Antibody recognition of a Xanthomonadaceae phage tail assembly protein

A loop tyrosine, set among leucines and a methionine, marked the site where an antibody Fv was designed to meet a phage tail assembly protein from Xanthomonadaceae. Every structure and binding effect described here was predicted by computation, not measured.

The target sequence was: MNRLTVEGTLKHGLTLEGQAQKDFVLREALAEDLFAAEGDASPDRPMTFRSALLARQLVSLGTYTGPFTLAMIGKLRAADITVLMNKQRELDALGEDEQPGSETA

The starting Fv was: VH: QVQLVQSGAEVKKPGSSVKVSCKASGGSISKYAYHWVRQAPGQGLEWMGGIVKFFDAADYNQRFKGRVTITADESTSTAYMELSSLRSEDTAVYYCARTVSSNHYGSGFAYWGQGTLVTVSS VL: DIVMTQTPLSLSVTPGQPASISCRSSQSLLYNDRETLLHWYLQKPGQSPQLLIYFASKRFSGVPDRFSGSGSGTDFTLKISRVEAEDVGVYYCMQGTQLPYTFGQGTKLEIK

In silico complex, binder last:
Amino acid sequence: MNRLTVEGTLKHGLTLEGQAQKDFVLREALAEDLFAAEGDASPDRPMTFRSALLARQLVSLGTYTGPFTLAMIGKLRAADITVLMNKQRELDALGEDEQPGSETA
Amino acid sequence: QVQLVQSGAEVKKPGSSVKVSCKASGGSISKYAYHWVRQAPGQGLEWMGGIVKFFDAADYNQRFKGRVTITADESTSTAYMELSSLRSEDTAVYYCARTVSSNHYGSGFAYWGQGTLVTVSS
Amino acid sequence: DIVMTQTPLSLSVTPGQPASISCRSSQSLLYNDRETLLHWYLQKPGQSPQLLIYFASKRFSGVPDRFSGSGSGTDFTLKISRVEAEDVGVYYCMQGTQLPYTFGQGTKLEIK
Repeated sequence: MNRLTVEGTLKHGLTLEGQAQKDFVLREALAEDLFAAEGDASPDRPMTFRSALLARQLVSLGTYTGPFTLAMIGKLRAADITVLMNKQRELDALGEDEQPGSETA
Repeated sequence: QVQLVQSGAEVKKPGSSVKVSCKASGGSISKYAYHWVRQAPGQGLEWMGGIVKFFDAADYNQRFKGRVTITADESTSTAYMELSSLRSEDTAVYYCARTVSSNHYGSGFAYWGQGTLVTVSS
Repeated sequence: DIVMTQTPLSLSVTPGQPASISCRSSQSLLYNDRETLLHWYLQKPGQSPQLLIYFASKRFSGVPDRFSGSGSGTDFTLKISRVEAEDVGVYYCMQGTQLPYTFGQGTKLEIK
């Protein structure tokens, strides 16, 4: 059915025609996303692997609706990667939790 | 209406490089993805790579690893593809193309340049 | 790489008759449970490719309504309800979900 998603806002984002693009939607990973990310980057390089996985989990950044690539993730500032990786962990935790009254951010 | 006008045909020797230009009229180069596709004589279409100026990011087909560089110049509304270390099998027509949707890298190629024949021979 | 397989590779059609071209992908082309990134192009003799259908079923501006696309997941079809002489050329499907982007091998349509 529909995948679990969270929304967030990057600290810096990117600028398109003078307007900041900061708001994003991130979806939960499926096992197939993990398998595909291993094709893009070695799991022995955890920052690169997690970034490859983020590229597959990003649904949108501002007006950009994908597909995202590892090269595109590599253009974001480090503080923004931290925001995305924190939301990635949030999705992992939500996938494990019993959900009566729980919230996603 | 958007038109993509490419630089003219080139004849090159093996081992040299070629840089093909693709000038976009009637549209902003910064909003759309621009792709490069080649077609060897009598063959099908092969994606070479693309650029999204929004990210200032280019991606490449690994078959061309290290030989292709794709860039864009906003001030002239021109995308470029440079292929180095040319070989006879690089003889092909090279097309630039722009996506249908702004800010969508995989949304289909709505507008195509006229193509640039690059012939690689001794 | 996602492999795109077209059938038939060649097609001869009497003018006015329907035509159907199949494209199959080695993986689902549904992107993030939203749109299907499968596109159809026609390359007429001596010309650049031109977009016919994008997102599996959306007809691009200026494309006659005798062209339609359908399918989901891994199986897609381009249909021409009544083939006209101007429809001759090579038809390609393409996926836009995963790098490298890949095309089918092409289907040549001829008038008999």

Residues are numbered sequentially along each chain. Those of the antibody are marked heavy or light, and all others belong to the target.

At the outset, heavy F54 and heavy F55 of CDR-H2 lay against that tyrosine, Y64. CDR-H3 paired with the backbone of T65 and G66, while CDR-L1 reached P67, R27 and R3.

1. Had heavy S30G, A58L, N103I and G106E been adopted, the starting design would have been by far the better predicted binder. No reliable pose emerged, so contacts could not explain the loss. Heavy G106 had lain close to G66 and P67, where a glutamate may have been too large and charged, but the substitutions were not separated.

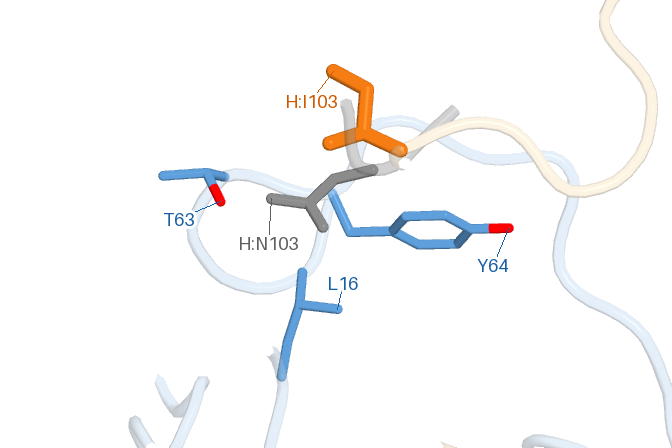
Heavy N103I is shown near target L16, T63 and Y64, with the old side chain gray, the new one orange and target residues blue. Throughout, dashed lines are the polar contacts of just the one model drawn; some don't hold up in repeat predictions, and the text doesn't count them.

2. The starting design was next modified through heavy D59A, and its predicted affinity fell sharply. This CDR-H2 aspartate had rested against T69 and hydrogen-bonded to it, whereas alanine made no lasting contact. Heavy A57 also lost A71 and M72, and heavy Y105 lost T69. Although CDR-H3 gained some packing, the carboxylate seemed to have held this side of the interface in register.

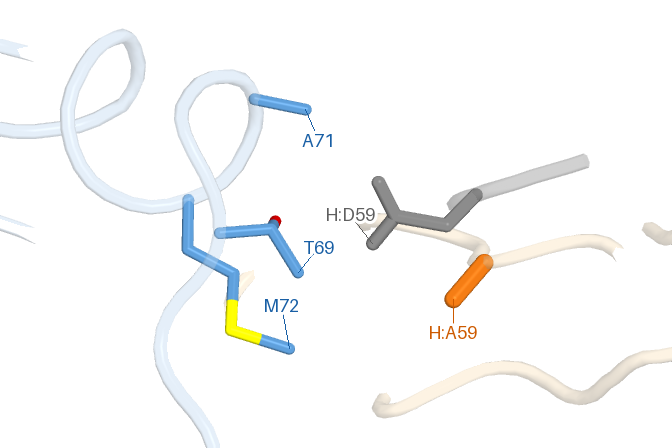
Heavy D59A is shown with target T69, A71 and M72.

3. In the mutant carrying heavy S30K, A58T, H104N and Y105P, predicted binding was roughly preserved. The first two positions only grazed the target. In CDR-H3, the hydrogen bonds to G66 and the packing against T69 and M72 disappeared, but the proline met Y64 and P67, and heavy V52 reached Y64. These changes may have balanced, and the starting design was retained.

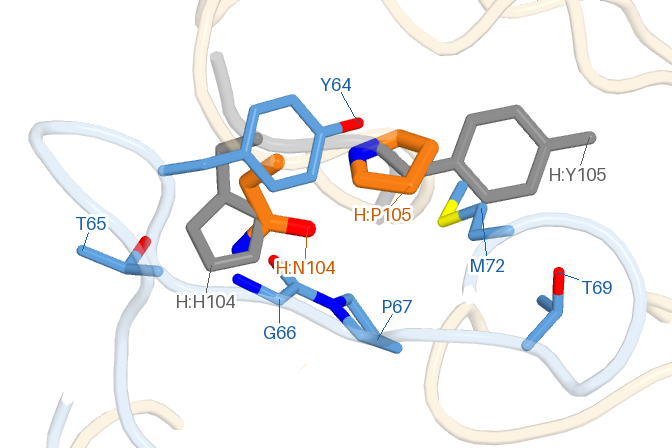
Heavy Y105P and H104N are shown with target Y64 to P67, T69 and M72.

4. Predicted affinity after heavy G106A stood above that of the starting design. The CDR-H3 glycine had merely brushed G66 and P67, while the alanine methyl group settled against the P67 ring. It probably filled a small nonpolar gap without crowding its neighbors. This mutant became the best design so far.

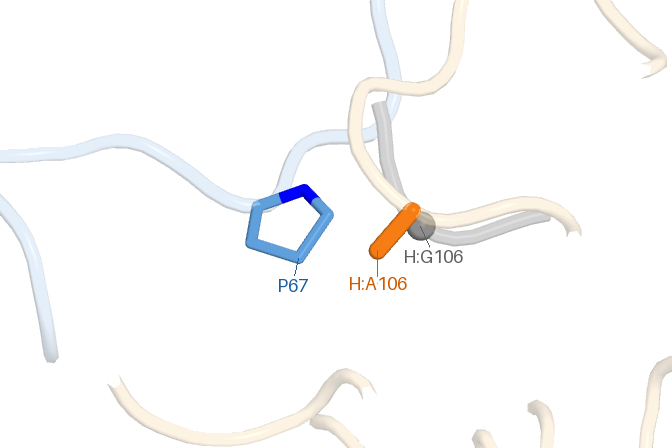
Heavy G106A is shown beside target P67.

5. Heavy F55S was predicted to be highly detrimental to binding, relative to the best design so far. The CDR-H2 phenyl ring had nestled among L14, Y64, F68 and M72, whereas serine touched only K75. A small polar side chain presumably left this hydrophobic cluster uncovered. New contacts from heavy A57 to K75 and light Y31 to the F68 backbone did not compensate.

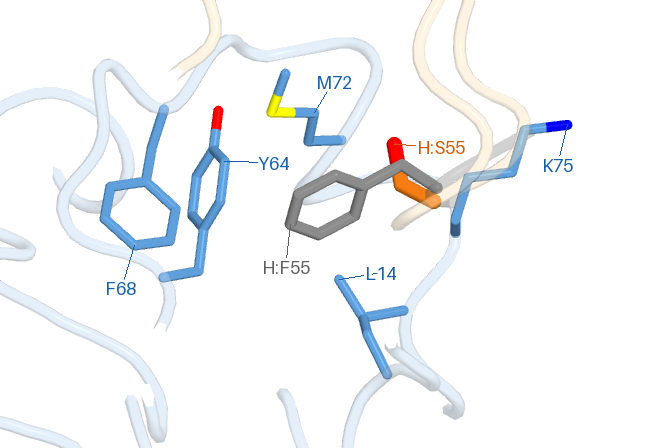
Heavy F55S is shown with target L14, Y64, F68, M72 and K75.

6. The computed change in binding for heavy N103Y was negligible. The CDR-H3 asparagine had hydrogen-bonded to the T63 backbone and, through its own main chain, to T65. Tyrosine instead leaned on L16 and bonded to E17, while heavy H104 and heavy Y105 lost bonds to G66 and Y64, respectively. One set of interactions apparently replaced another, and the substitution was not kept.

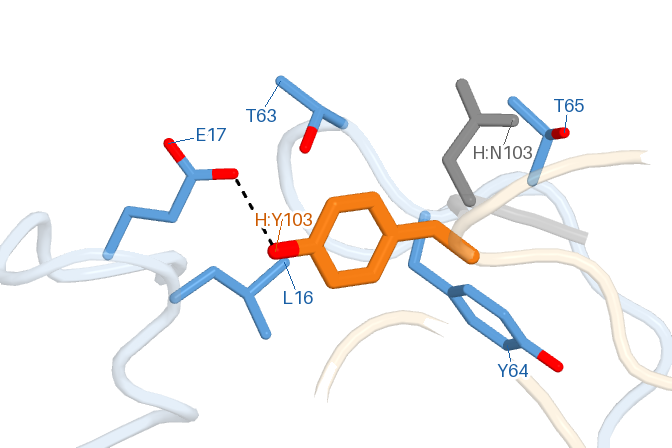
Heavy N103Y is shown with target L16, E17 and T63 to T65.

7. Had heavy Y105M been adopted, it would have about matched the best design so far in predicted binding. Methionine kept the main-chain bond to G66 and the contact with M72, but traded T69 for P67 and lost the bond to Y64. Light L37 also parted from P67. The aromatic ring thus appeared dispensable at this CDR-H3 position.

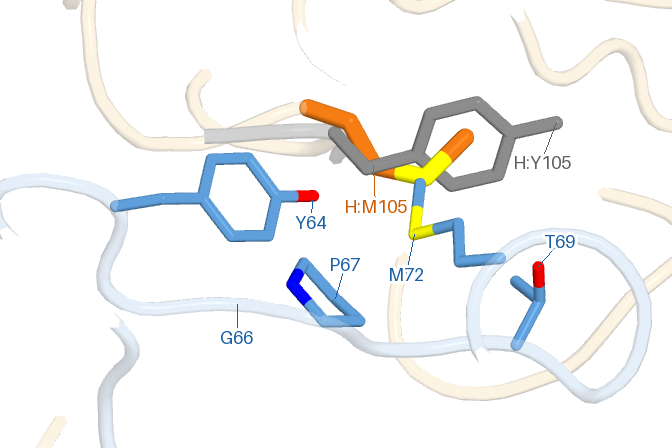
Heavy Y105M is shown with target Y64, G66, P67, T69 and M72.

8. When the antibody was modified through heavy S30K alone, its predicted affinity held steady. The CDR-H1 serine had no persistent partner, and lysine only skimmed T15. So peripheral a side chain probably remained largely in solvent, and the substitution was not carried forward.

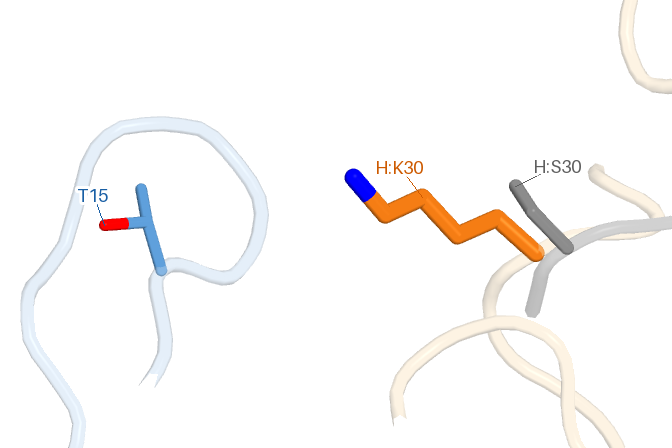
Heavy S30K is shown near target T15.

9. In the light N32W mutant, predicted binding was diminished. The CDR-L1 asparagine had hydrogen-bonded to R27, whereas tryptophan spread across R27 and R56 to V59 and bonded to the R56 backbone. Meanwhile light D33 lost its salt bridge to R3, and CDR-H3 lost bonds to T63 and G66. The bulky ring may have gained surface at the expense of well-placed polar interactions.

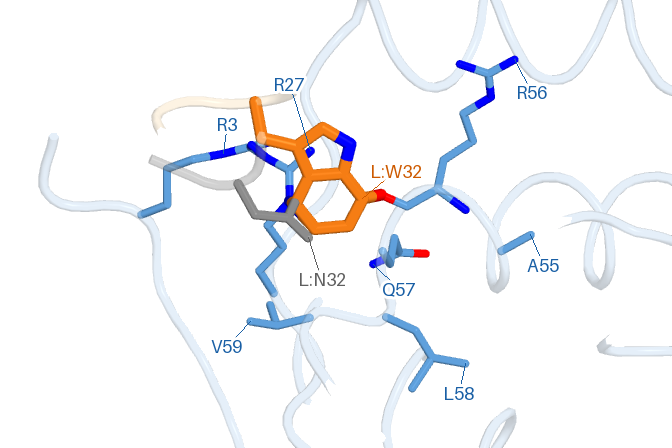
Light N32W is shown with target R3, R27 and A55 to V59.

10. Modelled affinity after heavy A57V, N103S and H104G with light T97L stood far below that of the best design so far. The valine added contact with K75, and the leucine found no steady partner. In CDR-H3, serine lay against Y64, but the bonds from these positions to T63, T65 and G66 vanished, as did the histidine's packing. A loosened loop was a plausible cause, though no substitution was isolated.

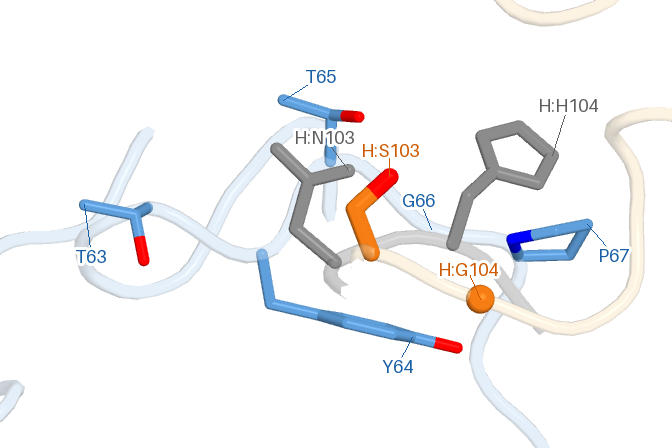
Heavy N103S and H104G are shown along target T63 to P67.

11. Heavy N103S and Y105L with light Y31R and Y101Q were expected to be detrimental to binding. Main-chain pairing with T65 and G66 survived, but the bonds to T63 and Y64 did not, and leucine met P67 instead of T69 and M72. Both light-chain positions gave up P67, the arginine turning to G66 and the T65 backbone. Removing the tyrosines together may have cost too much nonpolar coverage.

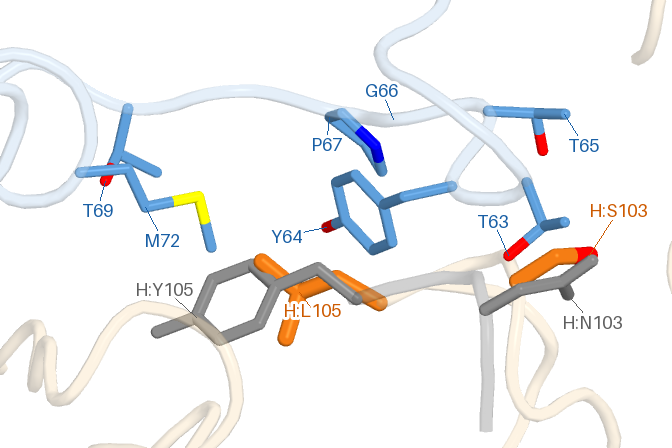
Heavy Y105L and N103S are shown with target T63 to P67, T69 and M72.

12. For heavy D56E with light N32Q, E35S and Q98Y, the predicted change in binding was essentially nil. Glutamine kept the bond to R27, packed against R27 and V59, and bonded to the backbone of R56 and L58. The tyrosine met R56, and the serine stayed clear of the target. Loss of the main-chain bond from heavy position 56 to K75 may have offset these gains, and the mutant was set aside.

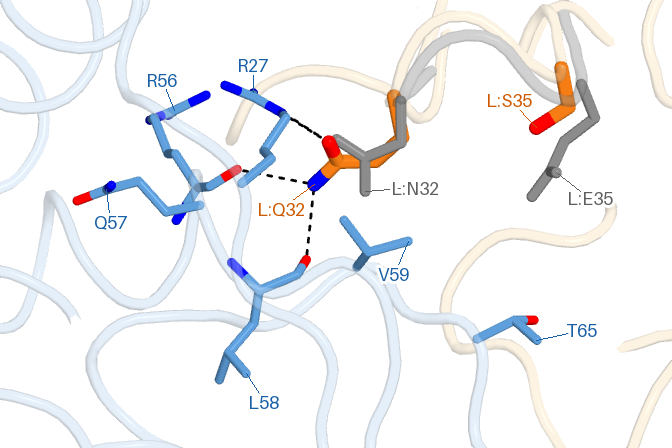
Light N32Q and E35S are shown with target R27, R56 to V59 and T65.

13. Had heavy V52I and A106G with light N32Q and Y101P gone forward, predicted binding would have been about level with the best design so far. The return to glycine surrendered packing against P67, the proline made no stable contact, and heavy Y105 lost T69. Isoleucine, however, reached Y64, and glutamine again formed its wider network around R27, perhaps repaying those losses. Heavy A106 stayed in place.

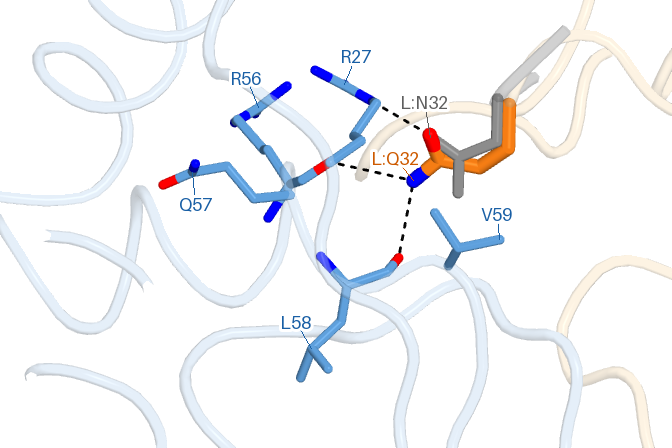
Light N32Q is shown with target R27 and R56 to V59.

14. The antibody was then modified through heavy K31Y, F55V and A57E with light L99S, and its predicted affinity fell steeply. The mutant could not be placed on the target with confidence, so its contacts were unknown. Losing heavy F55 was a likely contributor, given the serine result. The packing of heavy A57 against A71 and M72, and of light L99 against T69, was also at stake.

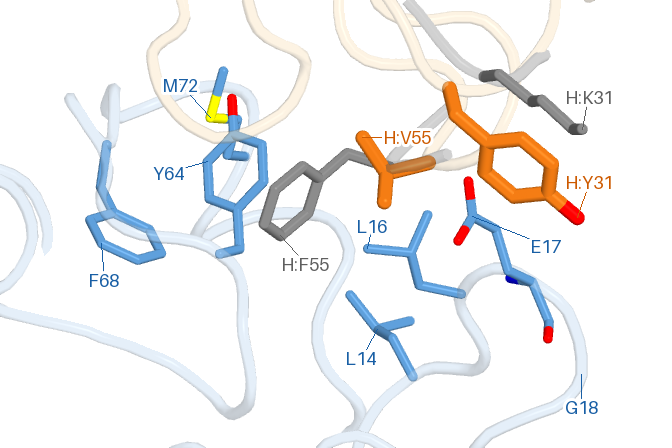
Heavy F55V and K31Y are laid onto the earlier design's pose, near target L14, L16, E17, Y64, F68 and M72.

15. In the mutant carrying heavy S30K, S102P and N103L with light N32Q, predicted binding was enhanced. Leucine gave up the side-chain bond to T63 but kept the main-chain bonds to T65 and packed against L16, T63 and Y64. Heavy K30 and heavy K31 also closed on L16, and glutamine engaged R27, R56, L58 and V59. The proline had no steady contact but may have stiffened CDR-H3. Together these changes seemingly outweighed the contacts lost from heavy H104 to P67 and heavy Y105 to Y64. No substitution could be credited alone, and all were kept.

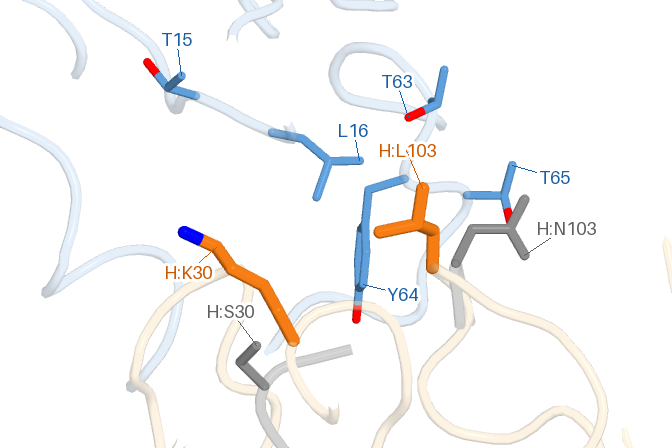
Heavy N103L and S30K are shown with target T15, L16 and T63 to Y64 and T65.

The best design overall thus carried heavy S30K, S102P, N103L and G106A with light N32Q. Its interface was modelled with confidence, and it was predicted to bind far better than the starting Fv.

Its sequence was: VH: QVQLVQSGAEVKKPGSSVKVSCKASGGSIKKYAYHWVRQAPGQGLEWMGGIVKFFDAADYNQRFKGRVTITADESTSTAYMELSSLRSEDTAVYYCARTVSPLHYASGFAYWGQGTLVTVSS VL: DIVMTQTPLSLSVTPGQPASISCRSSQSLLYQDRETLLHWYLQKPGQSPQLLIYFASKRFSGVPDRFSGSGSGTDFTLKISRVEAEDVGVYYCMQGTQLPYTFGQGTKLEIK

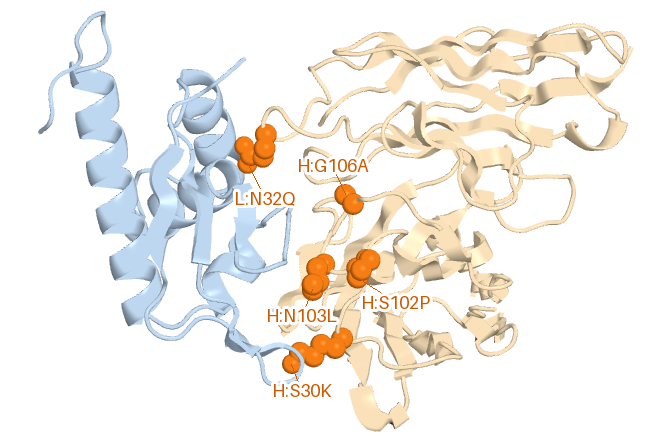
The whole final complex is shown with the target pale blue, the antibody pale orange and the side chains that differ from the start as orange spheres.

Against this target, the predictions favored an interface anchored by CDR-H2, with a large hydrophobic ring at heavy 55 among L14, Y64, F68 and M72, and an aspartate at heavy 59 bonded to T69. In CDR-H3 they favored a methyl group at heavy 106 against P67. The preferred combination also placed leucine at heavy 103, covering L16 while its backbone paired with T65, and glutamine at light 32, reaching R27 and the nearby backbone. Heavy 30 and 105 tolerated some variety. The predictions disfavored a small side chain at heavy 55, removal of the carboxylate at heavy 59, tryptophan at light 32, and combinations that stripped contacts from the T63 to T69 loop with little in return.